# Substitutions in a helical minibinder against a Timema PA28 protein

The starting design is an 84-residue minibinder with two helices joined by a loop, the second lying along a largely helical surface of its target. That target is a proteasome activator PA28 C-terminal domain-containing protein from Timema, and the sequence used may be one domain of it.

Target sequence: MVELNVLLENTNKFKEMNHSDMIRSPQDPVATKEQREEPTKKRQKKSKYNYDEEIIKNQVLVTNITFPSNKELSELISVVEPFIRQLIEDTNTLKMWISSIPNNEDGDHFEGTLQENAIGQITMVLSEAKKFFCQISVYFEARGKIVSKVLKYPGVEDYMRAVSKLDKEERVNLWLVVCAIRNHYYSLYDYLVKYWE

Starting design: MSEEEEEAEEVIEEAEEAADEFMKKAKKKIERRLSGIPDPGLRRALRKLLMRILSPAVKLAILLLKMFLRDVDDDDDDRRRRRR

Structure prediction before any mutation:
Amino acid sequence: MVELNVLLENTNKFKEMNHSDMIRSPQDPVATKEQREEPTKKRQKKSKYNYDEEIIKNQVLVTNITFPSNKELSELISVVEPFIRQLIEDTNTLKMWISSIPNNEDGDHFEGTLQENAIGQITMVLSEAKKFFCQISVYFEARGKIVSKVLKYPGVEDYMRAVSKLDKEERVNLWLVVCAIRNHYYSLYDYLVKYWE
Amino acid sequence: MSEEEEEAEEVIEEAEEAADEFMKKAKKKIERRLSGIPDPGLRRALRKLLMRILSPAVKLAILLLKMFLRDVDDDDDDRRRRRR
């Protein structure tokens, strides 16, 4: 446990240092646009009606191909969702186990109260896990709405900035979800160990 | 594959080895805790349940490390491209 806690503290410290990573790092159109924004555009320094063939080609490419999802973030979500499902399954298994324990509570002890507290904690974990799924669904829906505006109004920089900010916030949210799931497993483990003392 | 990616893979591998050792120690602690239970069927079920709950916590710690190292790799790639 101490070794694992040290690992967790290091990852939390790094998260505080890297709060802007997703703005800078996506393999997204922003980074691709910077590479495609070779010196040719600055060489021609025309008014906003620059109909340079390169600009027209870029607009057609954006219009004719789907705006890509954040592939790294989508992969991370696909890794995290199984853990949310596993948490729900394990928590339900625990609930059934605790509810079905042969009644050593026939005596006048407060072990029934301990079972009730454990079931209460389990219910809270289940409710939170459902919220994690909801947060992921909200991210995809929100991103789709903003990306639609990026494609419809490609000259409005703030829509692209909004996509980048949403992705950055979602990576932080996923980090917090992973931390929360891990902490729930520790809490469930600790209650079980104490219950069977 | 860059040098930083190879270094990150080595750190992950070392962390996975440490996680395996942690789980081996945890298994011994669980067996000691359950040794007072006379029913061998209940002991086996509880051991399995406790290990099943502890394993995801360790895997998630590794996932957090992987997320951290991926961010470092992206920063280094950006610096290299800007220097060229």

Helix 2 makes most of the interface. Near its beginning, binder Leu42, Leu46 and Leu49 gather around target Trp97. In the middle, binder Leu50 and Ile53 meet target Tyr189, and farther along, binder Leu60, Leu64 and Met67 cover a patch that includes target Phe83, Val178 and Trp175. Salt bridges flank this hydrophobic stripe, joining binder Arg52 to target Asp90 and binder Asp71 to target Arg171.

All structures here are computed, and every statement about binding is a prediction from a modeled interface, not a measurement. Each trial is compared with the reference, meaning the best design so far, and substitutions always refer to the binder.

## Trial 1: L65F

L65F leaves predicted affinity about where it was. Binder Leu65, on helix 2, only grazes target Thr11, and the larger phenylalanine rests against it more fully. The pose shifts, bringing binder Phe22 against target Leu4 and binder Arg70 against target Arg171. A small, polar threonine may offer an aromatic ring little to bury against. The starting design remains the reference.

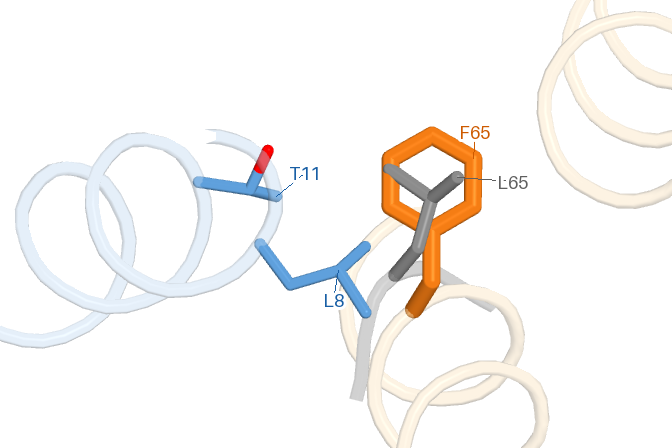
L65F is shown near target Leu8 and Thr11, with the old side chain in gray, the new one in orange and target residues in blue. Here and below, any dashes link polar atoms that lie close in one sampled model; some don't hold up in repeat predictions, and the text doesn't count them.

## Trial 2: I53L

With I53L, predicted affinity rises. Both side chains sit in the middle of helix 2 against target Tyr185, Leu188 and Tyr189, but the pose shifts and binder Leu50 now reaches target Val193.

Leucine has the same volume as isoleucine, branches farther from the backbone and is more comfortable in a helix. Since its partners are unchanged, the gain plausibly comes from a better fit among them. I53L is carried forward.

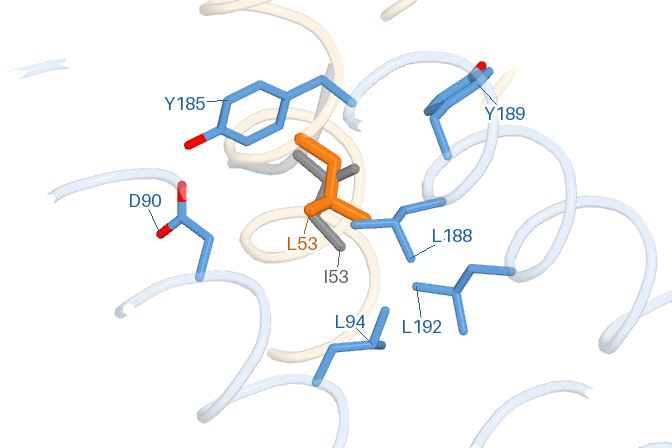
I53L is shown among target Asp90, Leu94, Tyr185, Leu188, Tyr189 and Leu192.

## Trial 3: F22Y/P56M/D73V/R84S

F22Y/P56M/D73V/R84S raises predicted affinity. Binder Met56 keeps proline's contacts with target Phe83 and Tyr185 and adds Gln86. Binder Tyr22 touches target Leu4, as phenylalanine does in the reference, while positions 73 and 84 have no lasting partner before or after.

Elsewhere, binder Arg33 gains a hydrogen bond to the backbone of target Val193 and binder Leu34 meets target Trp196, although some contacts lapse, including binder Lys59 with target Phe83. Replacing a mid-helix proline restores a backbone hydrogen-bond donor and may help helix 2 settle, but no substitution is tested alone here. All four enter the reference.

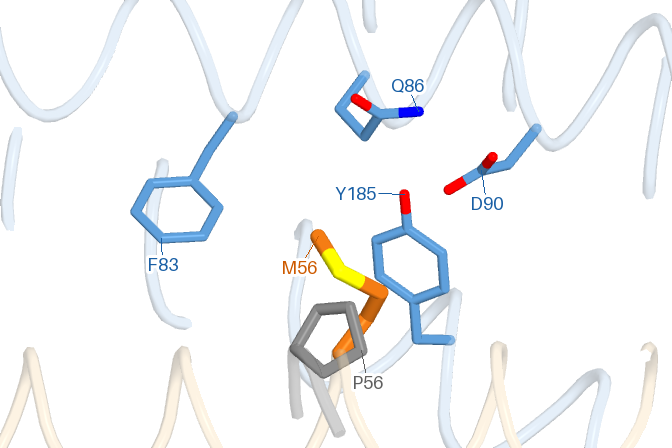
P56M is shown with target Phe83, Gln86, Asp90 and Tyr185.

## Trial 4: R52K/F68I/D78R/R82I

After R52K/F68I/D78R/R82I, predicted affinity holds steady. Binder Lys52 preserves the salt bridge to target Asp90 but loses arginine's packing against it and Gln86. Binder Ile68 retains target Trp175 and adds Thr11 and Phe14. In the binder's tail, Arg78 brushes target Asp28 and position 82 stays free. Small gains and losses may cancel, and the reference stands.

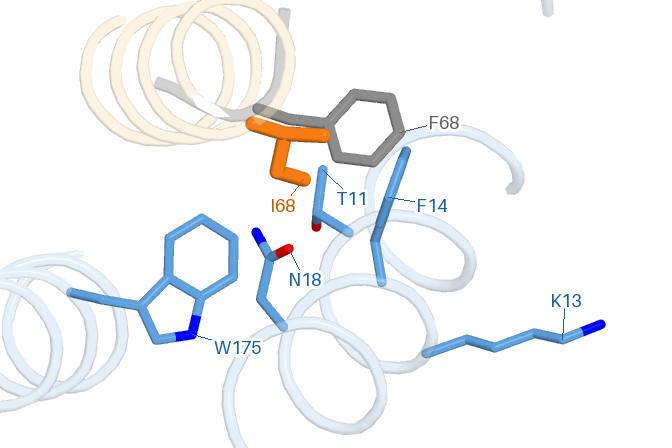
F68I is shown with target Thr11, Lys13, Phe14, Asn18 and Trp175.

## Trial 5: L49A/L60A/A61D/D78A

L49A/L60A/A61D/D78A makes little difference to predicted affinity. Binder Ala49 loses target Trp97 and only skims Leu94 and Leu192. Binder Ala60 keeps target Phe83 and Arg182 but gives up Val178, Ile181 and Tyr185. Position 78 of the binder remains unengaged.

In the shifted pose, binder Asp61 trades alanine's contact with target Leu8 for a salt bridge to Arg182 and a hydrogen bond to Tyr186. These polar interactions may compensate for the lost hydrophobic surface. The set is not kept.

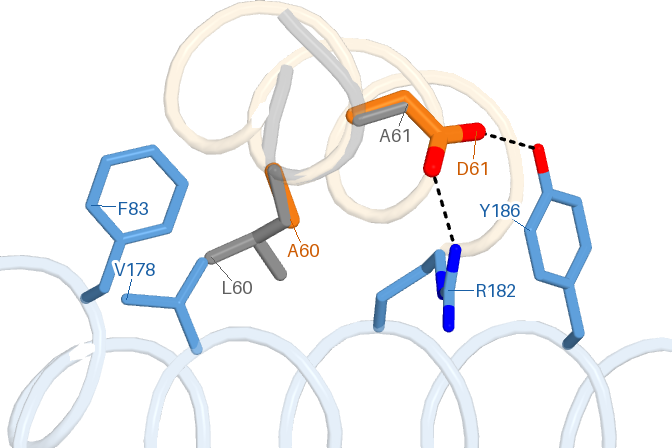
L60A and A61D are shown with target Phe83, Val178, Arg182 and Tyr186, with the old binder laid onto the new pose.

## Trial 6: L50E/K59S/M67K/D78T

With L50E/K59S/M67K/D78T, predicted affinity falls, and the binder adopts a different pose. Binder Glu50 still touches target Tyr189 and hydrogen-bonds to it, but loses Leu192 and Val193. Binder Lys67 lies against target Glu72, abandoning methionine's contacts with Leu76 and Trp175 and the backbone hydrogen bond to Arg171. Binder Ser59 moves closer to target Phe83, and Thr78 has no stable partner.

Charged groups are costly to strip of water, so placing them at two hydrophobic sites is a likely cause, though their shares cannot be separated.

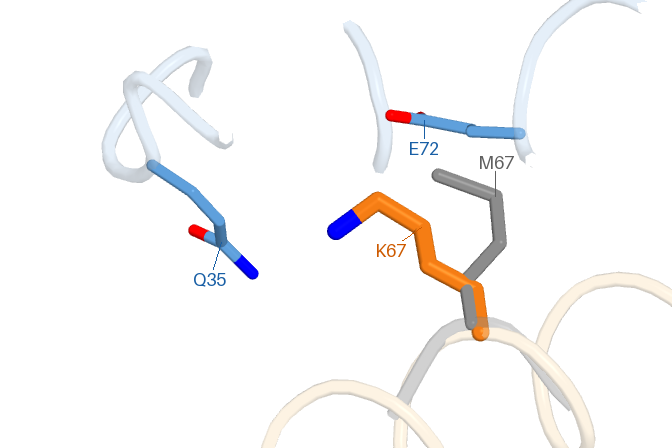
M67K is shown with target Gln35 and Glu72, with the old binder superimposed on the new pose.

## Trial 7: D20E

D20E has no appreciable effect on predicted affinity. This helix 1 position makes no persistent target contact with either side chain, and the charge is conserved, so the interface probably experiences little change.

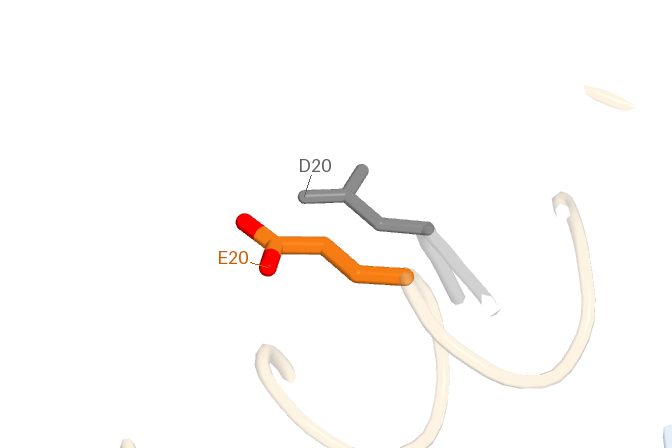
D20E is shown with no target residue near enough to draw.

## Trial 8: A45S/L46V/R52K/L53Y

For A45S/L46V/R52K/L53Y, predicted affinity stays level with the reference. Binder Ser45 makes fuller contact with target Trp97, and binder Val46 retains both Trp97 and Trp196. Binder Lys52 keeps target Gln86 and the Asp90 salt bridge.

Binder Tyr53 stays against target Tyr185 and Leu188, exchanging Tyr189 for contact with Asp90 and a hydrogen bond to its backbone. Meanwhile, binder Arg33 loses its hydrogen bond to target Val193, and binder Leu34 leaves target Trp196. Position 53 appears to have room for a ring, at least in this combination, but nothing is carried forward.

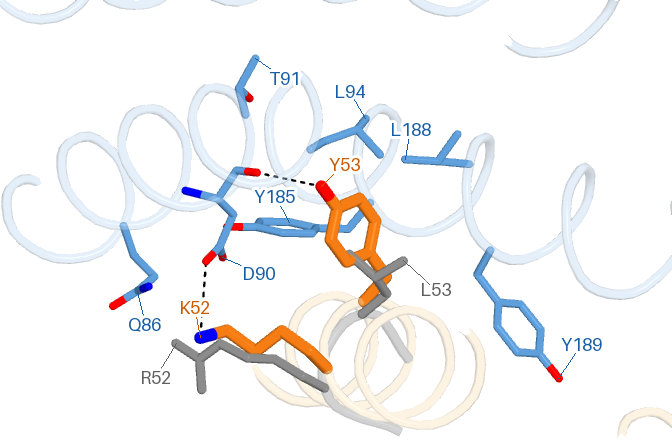
L53Y and R52K are shown with target residues including Gln86, Asp90, Tyr185, Leu188 and Tyr189.

## Trial 9: Y22W/L49G/M56F/R70Q

Y22W/L49G/M56F/R70Q lowers predicted affinity. As the pose shifts, binder Trp22 loses target Leu4, binder Gly49 loses target Leu94 and Trp97, and binder Gln70 lacks arginine's salt bridge to target Glu72. Binder Phe56 keeps the same partners as methionine.

Alanine at position 49 is tolerated in trial 5, so a shorter side chain may not be the whole explanation. Glycine also tends to destabilize helices, which could compound the other losses.

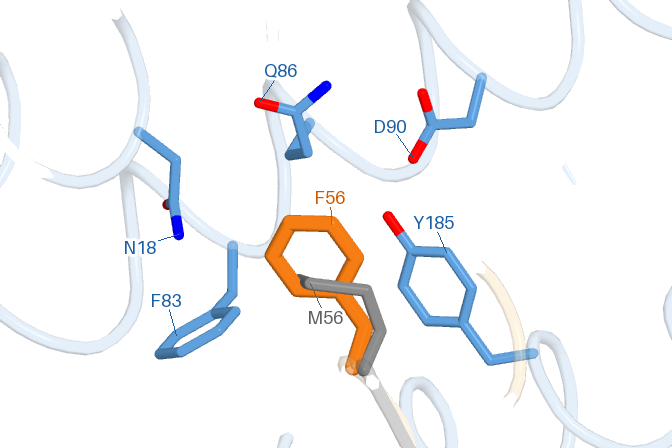
M56F is shown with target Asn18, Phe83, Gln86, Asp90 and Tyr185, with the old binder laid onto the new pose.

## Trial 10: K29E/R33M/L50F/L64N

K29E/R33M/L50F/L64N brings a large fall in predicted affinity, along with a different pose. In the reference, binder Leu64 nestles among target Trp175, Val178, Cys179 and Arg182, whereas asparagine makes only glancing contact with Thr11, Arg171 and Trp175. Binder Phe50 keeps target Tyr189 but moves from Leu192 and Val193 to Tyr185 and Tyr186.

On helix 1, binder Met33 forfeits the salt bridge to target Glu197 and meets Met1 and Tyr189 instead, while binder Glu29 grazes target Met1. A polar amide in a hydrophobic pocket and extra bulk at position 50 could together unseat the helix, but neither is isolated.

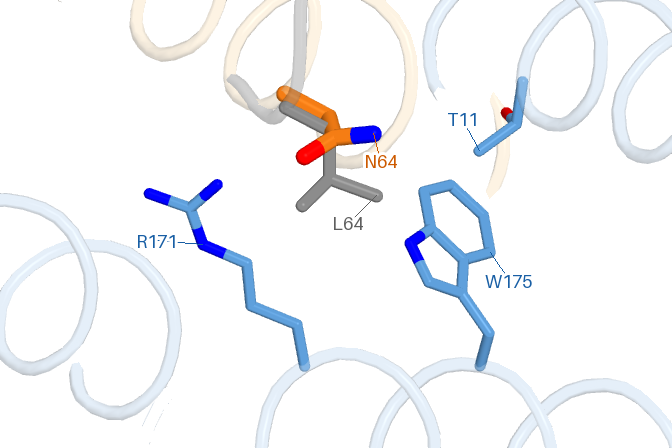
L64N is shown with target Thr11, Arg171 and Trp175, with the old binder overlaid on the new pose.

## Trial 11: L34F

With L34F, predicted affinity is essentially unchanged. Either side chain at this helix 1 position leans on target Trp196. Binder Leu42 now touches that tryptophan too, and binder Arg33 hydrogen-bonds to its backbone. The contacts do not explain why these additions bring no benefit, and Leu34 stays.

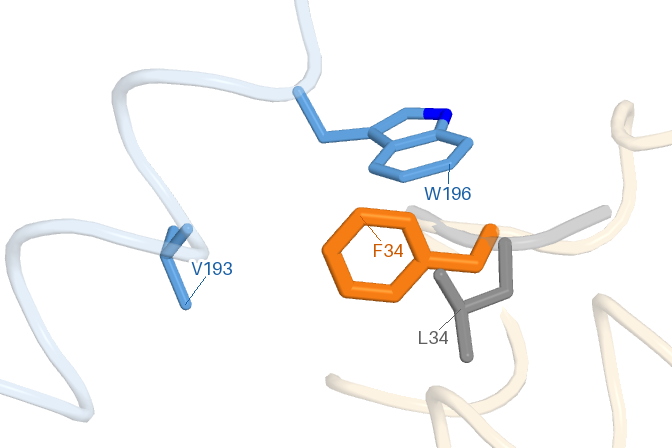
L34F is shown beside target Val193 and Trp196.

## Trial 12: R80M

R80M neither raises nor lowers predicted affinity to any clear degree. Late in helix 2, neither arginine nor methionine holds a target contact. Binder Leu34 loses touch with target Trp196, which suggests that this contact is dispensable.

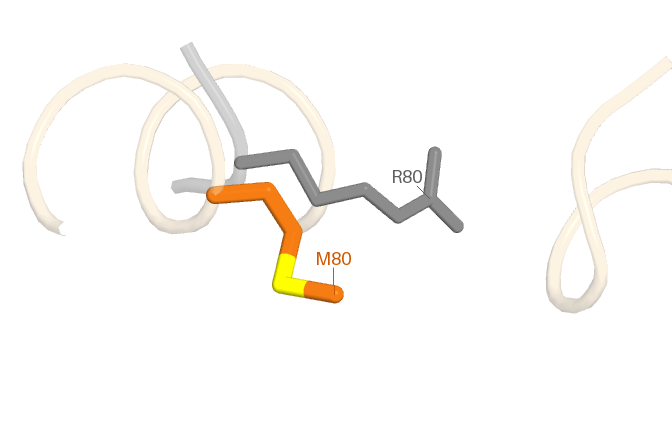
R80M is shown without target residues, as none lies close enough.

## Trial 13: L46P

Under L46P, predicted affinity falls. Binder Leu46 spans target Trp97 and Trp196, but proline reaches only Trp97, and binder Leu42 loses its own contact with that ring.

This loss belongs to a single substitution. Valine keeps both tryptophans and is tolerated in trial 8, so the likely problem is proline's failure to span them, together with its tendency to distort a helix.

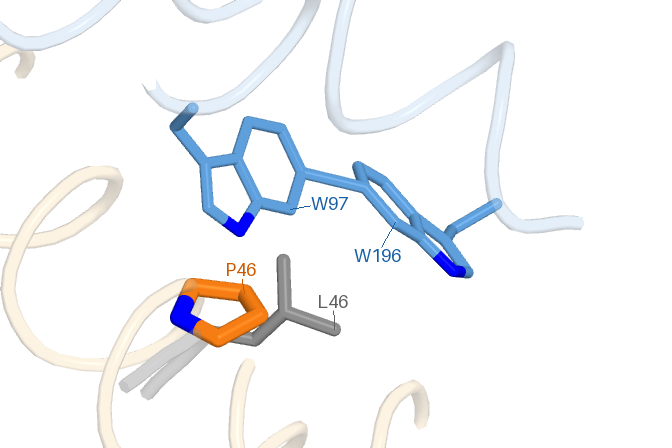
L46P is shown with target Trp97 and Trp196.

## Trial 14: R33K/R52H/S55T/D75K

After R33K/R52H/S55T/D75K, predicted affinity falls steeply. Binder His52 loses target Gln86 and the Asp90 salt bridge. Binder Lys33 touches target Val193 but lacks arginine's hydrogen bond there and its salt bridge to Glu197. Binder Thr55 stays out of contact, and binder Lys75 gains a hydrogen bond to the backbone of target Asp21. The pose shifts, separating binder Leu50 from target Val193 and binder Leu54 from target Tyr186.

Histidine is shorter than arginine and mostly neutral. Because lysine at position 52 keeps the salt bridge and is tolerated in trials 4 and 8, losing that pairing is a reasonable suspect.

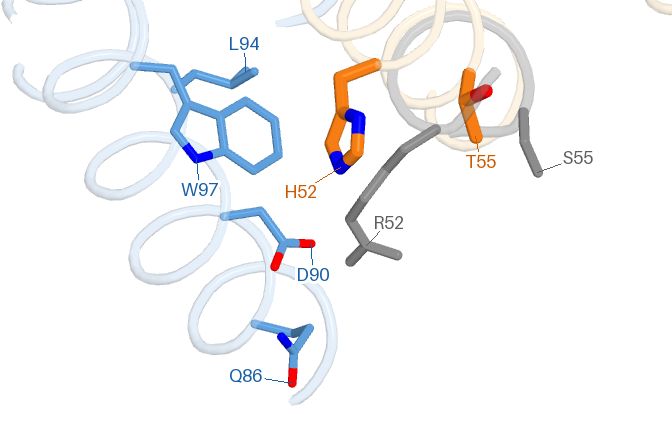
R52H and S55T are shown with target Gln86, Asp90, Leu94 and Trp97.

## Trial 15: R33K/M56D/L65I/D75Y

R33K/M56D/L65I/D75Y roughly matches the reference in predicted affinity. In a shifted pose, binder Asp56 loses target Gln86 but keeps Phe83 and Tyr185, forming a hydrogen bond with the tyrosine. Binder positions 65 and 75 have no lasting contacts before or after.

Binder Lys33 again loses the bridge to target Glu197, this time without a net penalty, which strengthens the case against His52 in trial 14. Position 56 seems able to accept a charge, perhaps because the tyrosine hydroxyl is within reach. The reference is retained.

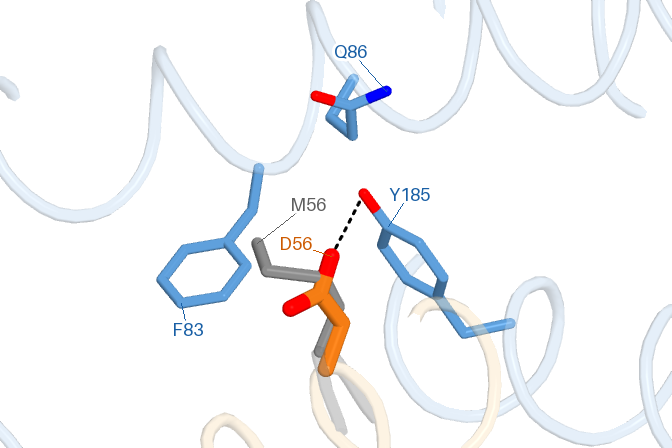
M56D is shown with target Phe83, Gln86 and Tyr185, with the old binder laid onto the new pose.

## Trial 16: E7L

E7L leaves predicted affinity much the same. Neither glutamate nor leucine engages the target from this site early in helix 1, so the added hydrophobic surface presumably has nothing to contribute.

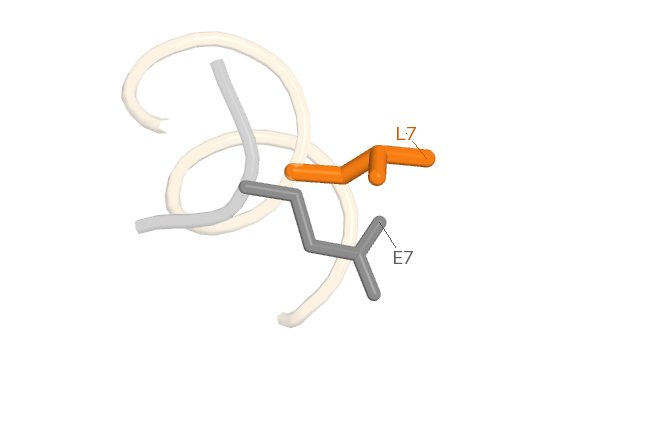
E7L is shown with no target residue in drawing range.

## The final design

The best design overall comes from trial 3. It carries F22Y/I53L/P56M/D73V/R84S, has higher predicted affinity than the start, and its interface is modeled with confidence.

Final sequence: MSEEEEEAEEVIEEAEEAADEYMKKAKKKIERRLSGIPDPGLRRALRKLLMRLLSMAVKLAILLLKMFLRDVVDDDDDRRRRRS

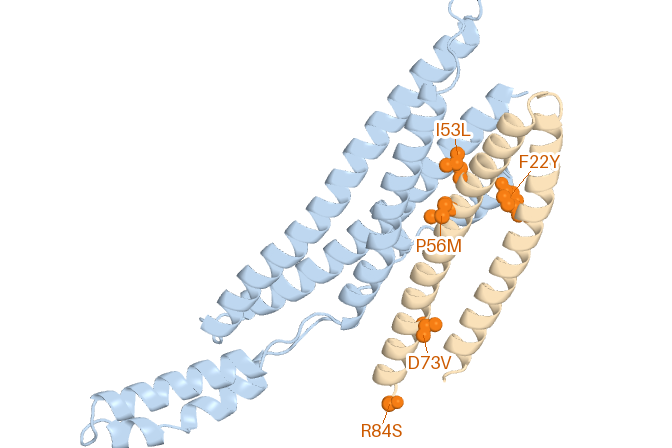
The whole final complex is shown with the target in pale blue, the binder in pale orange and side chains that differ from the start as orange spheres.

## What this target wants from a binder

The predictions favor an unbroken helix with a mostly aliphatic face. Binder Leu46 spans target Trp97 and Trp196, binder Leu50 and Leu53 cover the region around target Tyr189, and binder Leu64 and Met67 sit by target Trp175. Leucine over isoleucine at position 53 is the only gain traced to one substitution. Methionine at 56 belongs to a favored combination, although aspartate is tolerated in another. Binder Leu49 and Leu60 can shrink to alanine in a set where Asp61 pairs with target Arg182.

Beside that face, the models favor arginine or lysine at binder position 52, opposite target Asp90. They disfavor proline at 46 and, on the less certain evidence of combined substitutions, glycine at 49, histidine at 52, glutamate or phenylalanine at 50, and polar or charged replacements at 64 and 67. Lone substitutions away from the interface, at 7, 20 and 80, offer no predicted gain.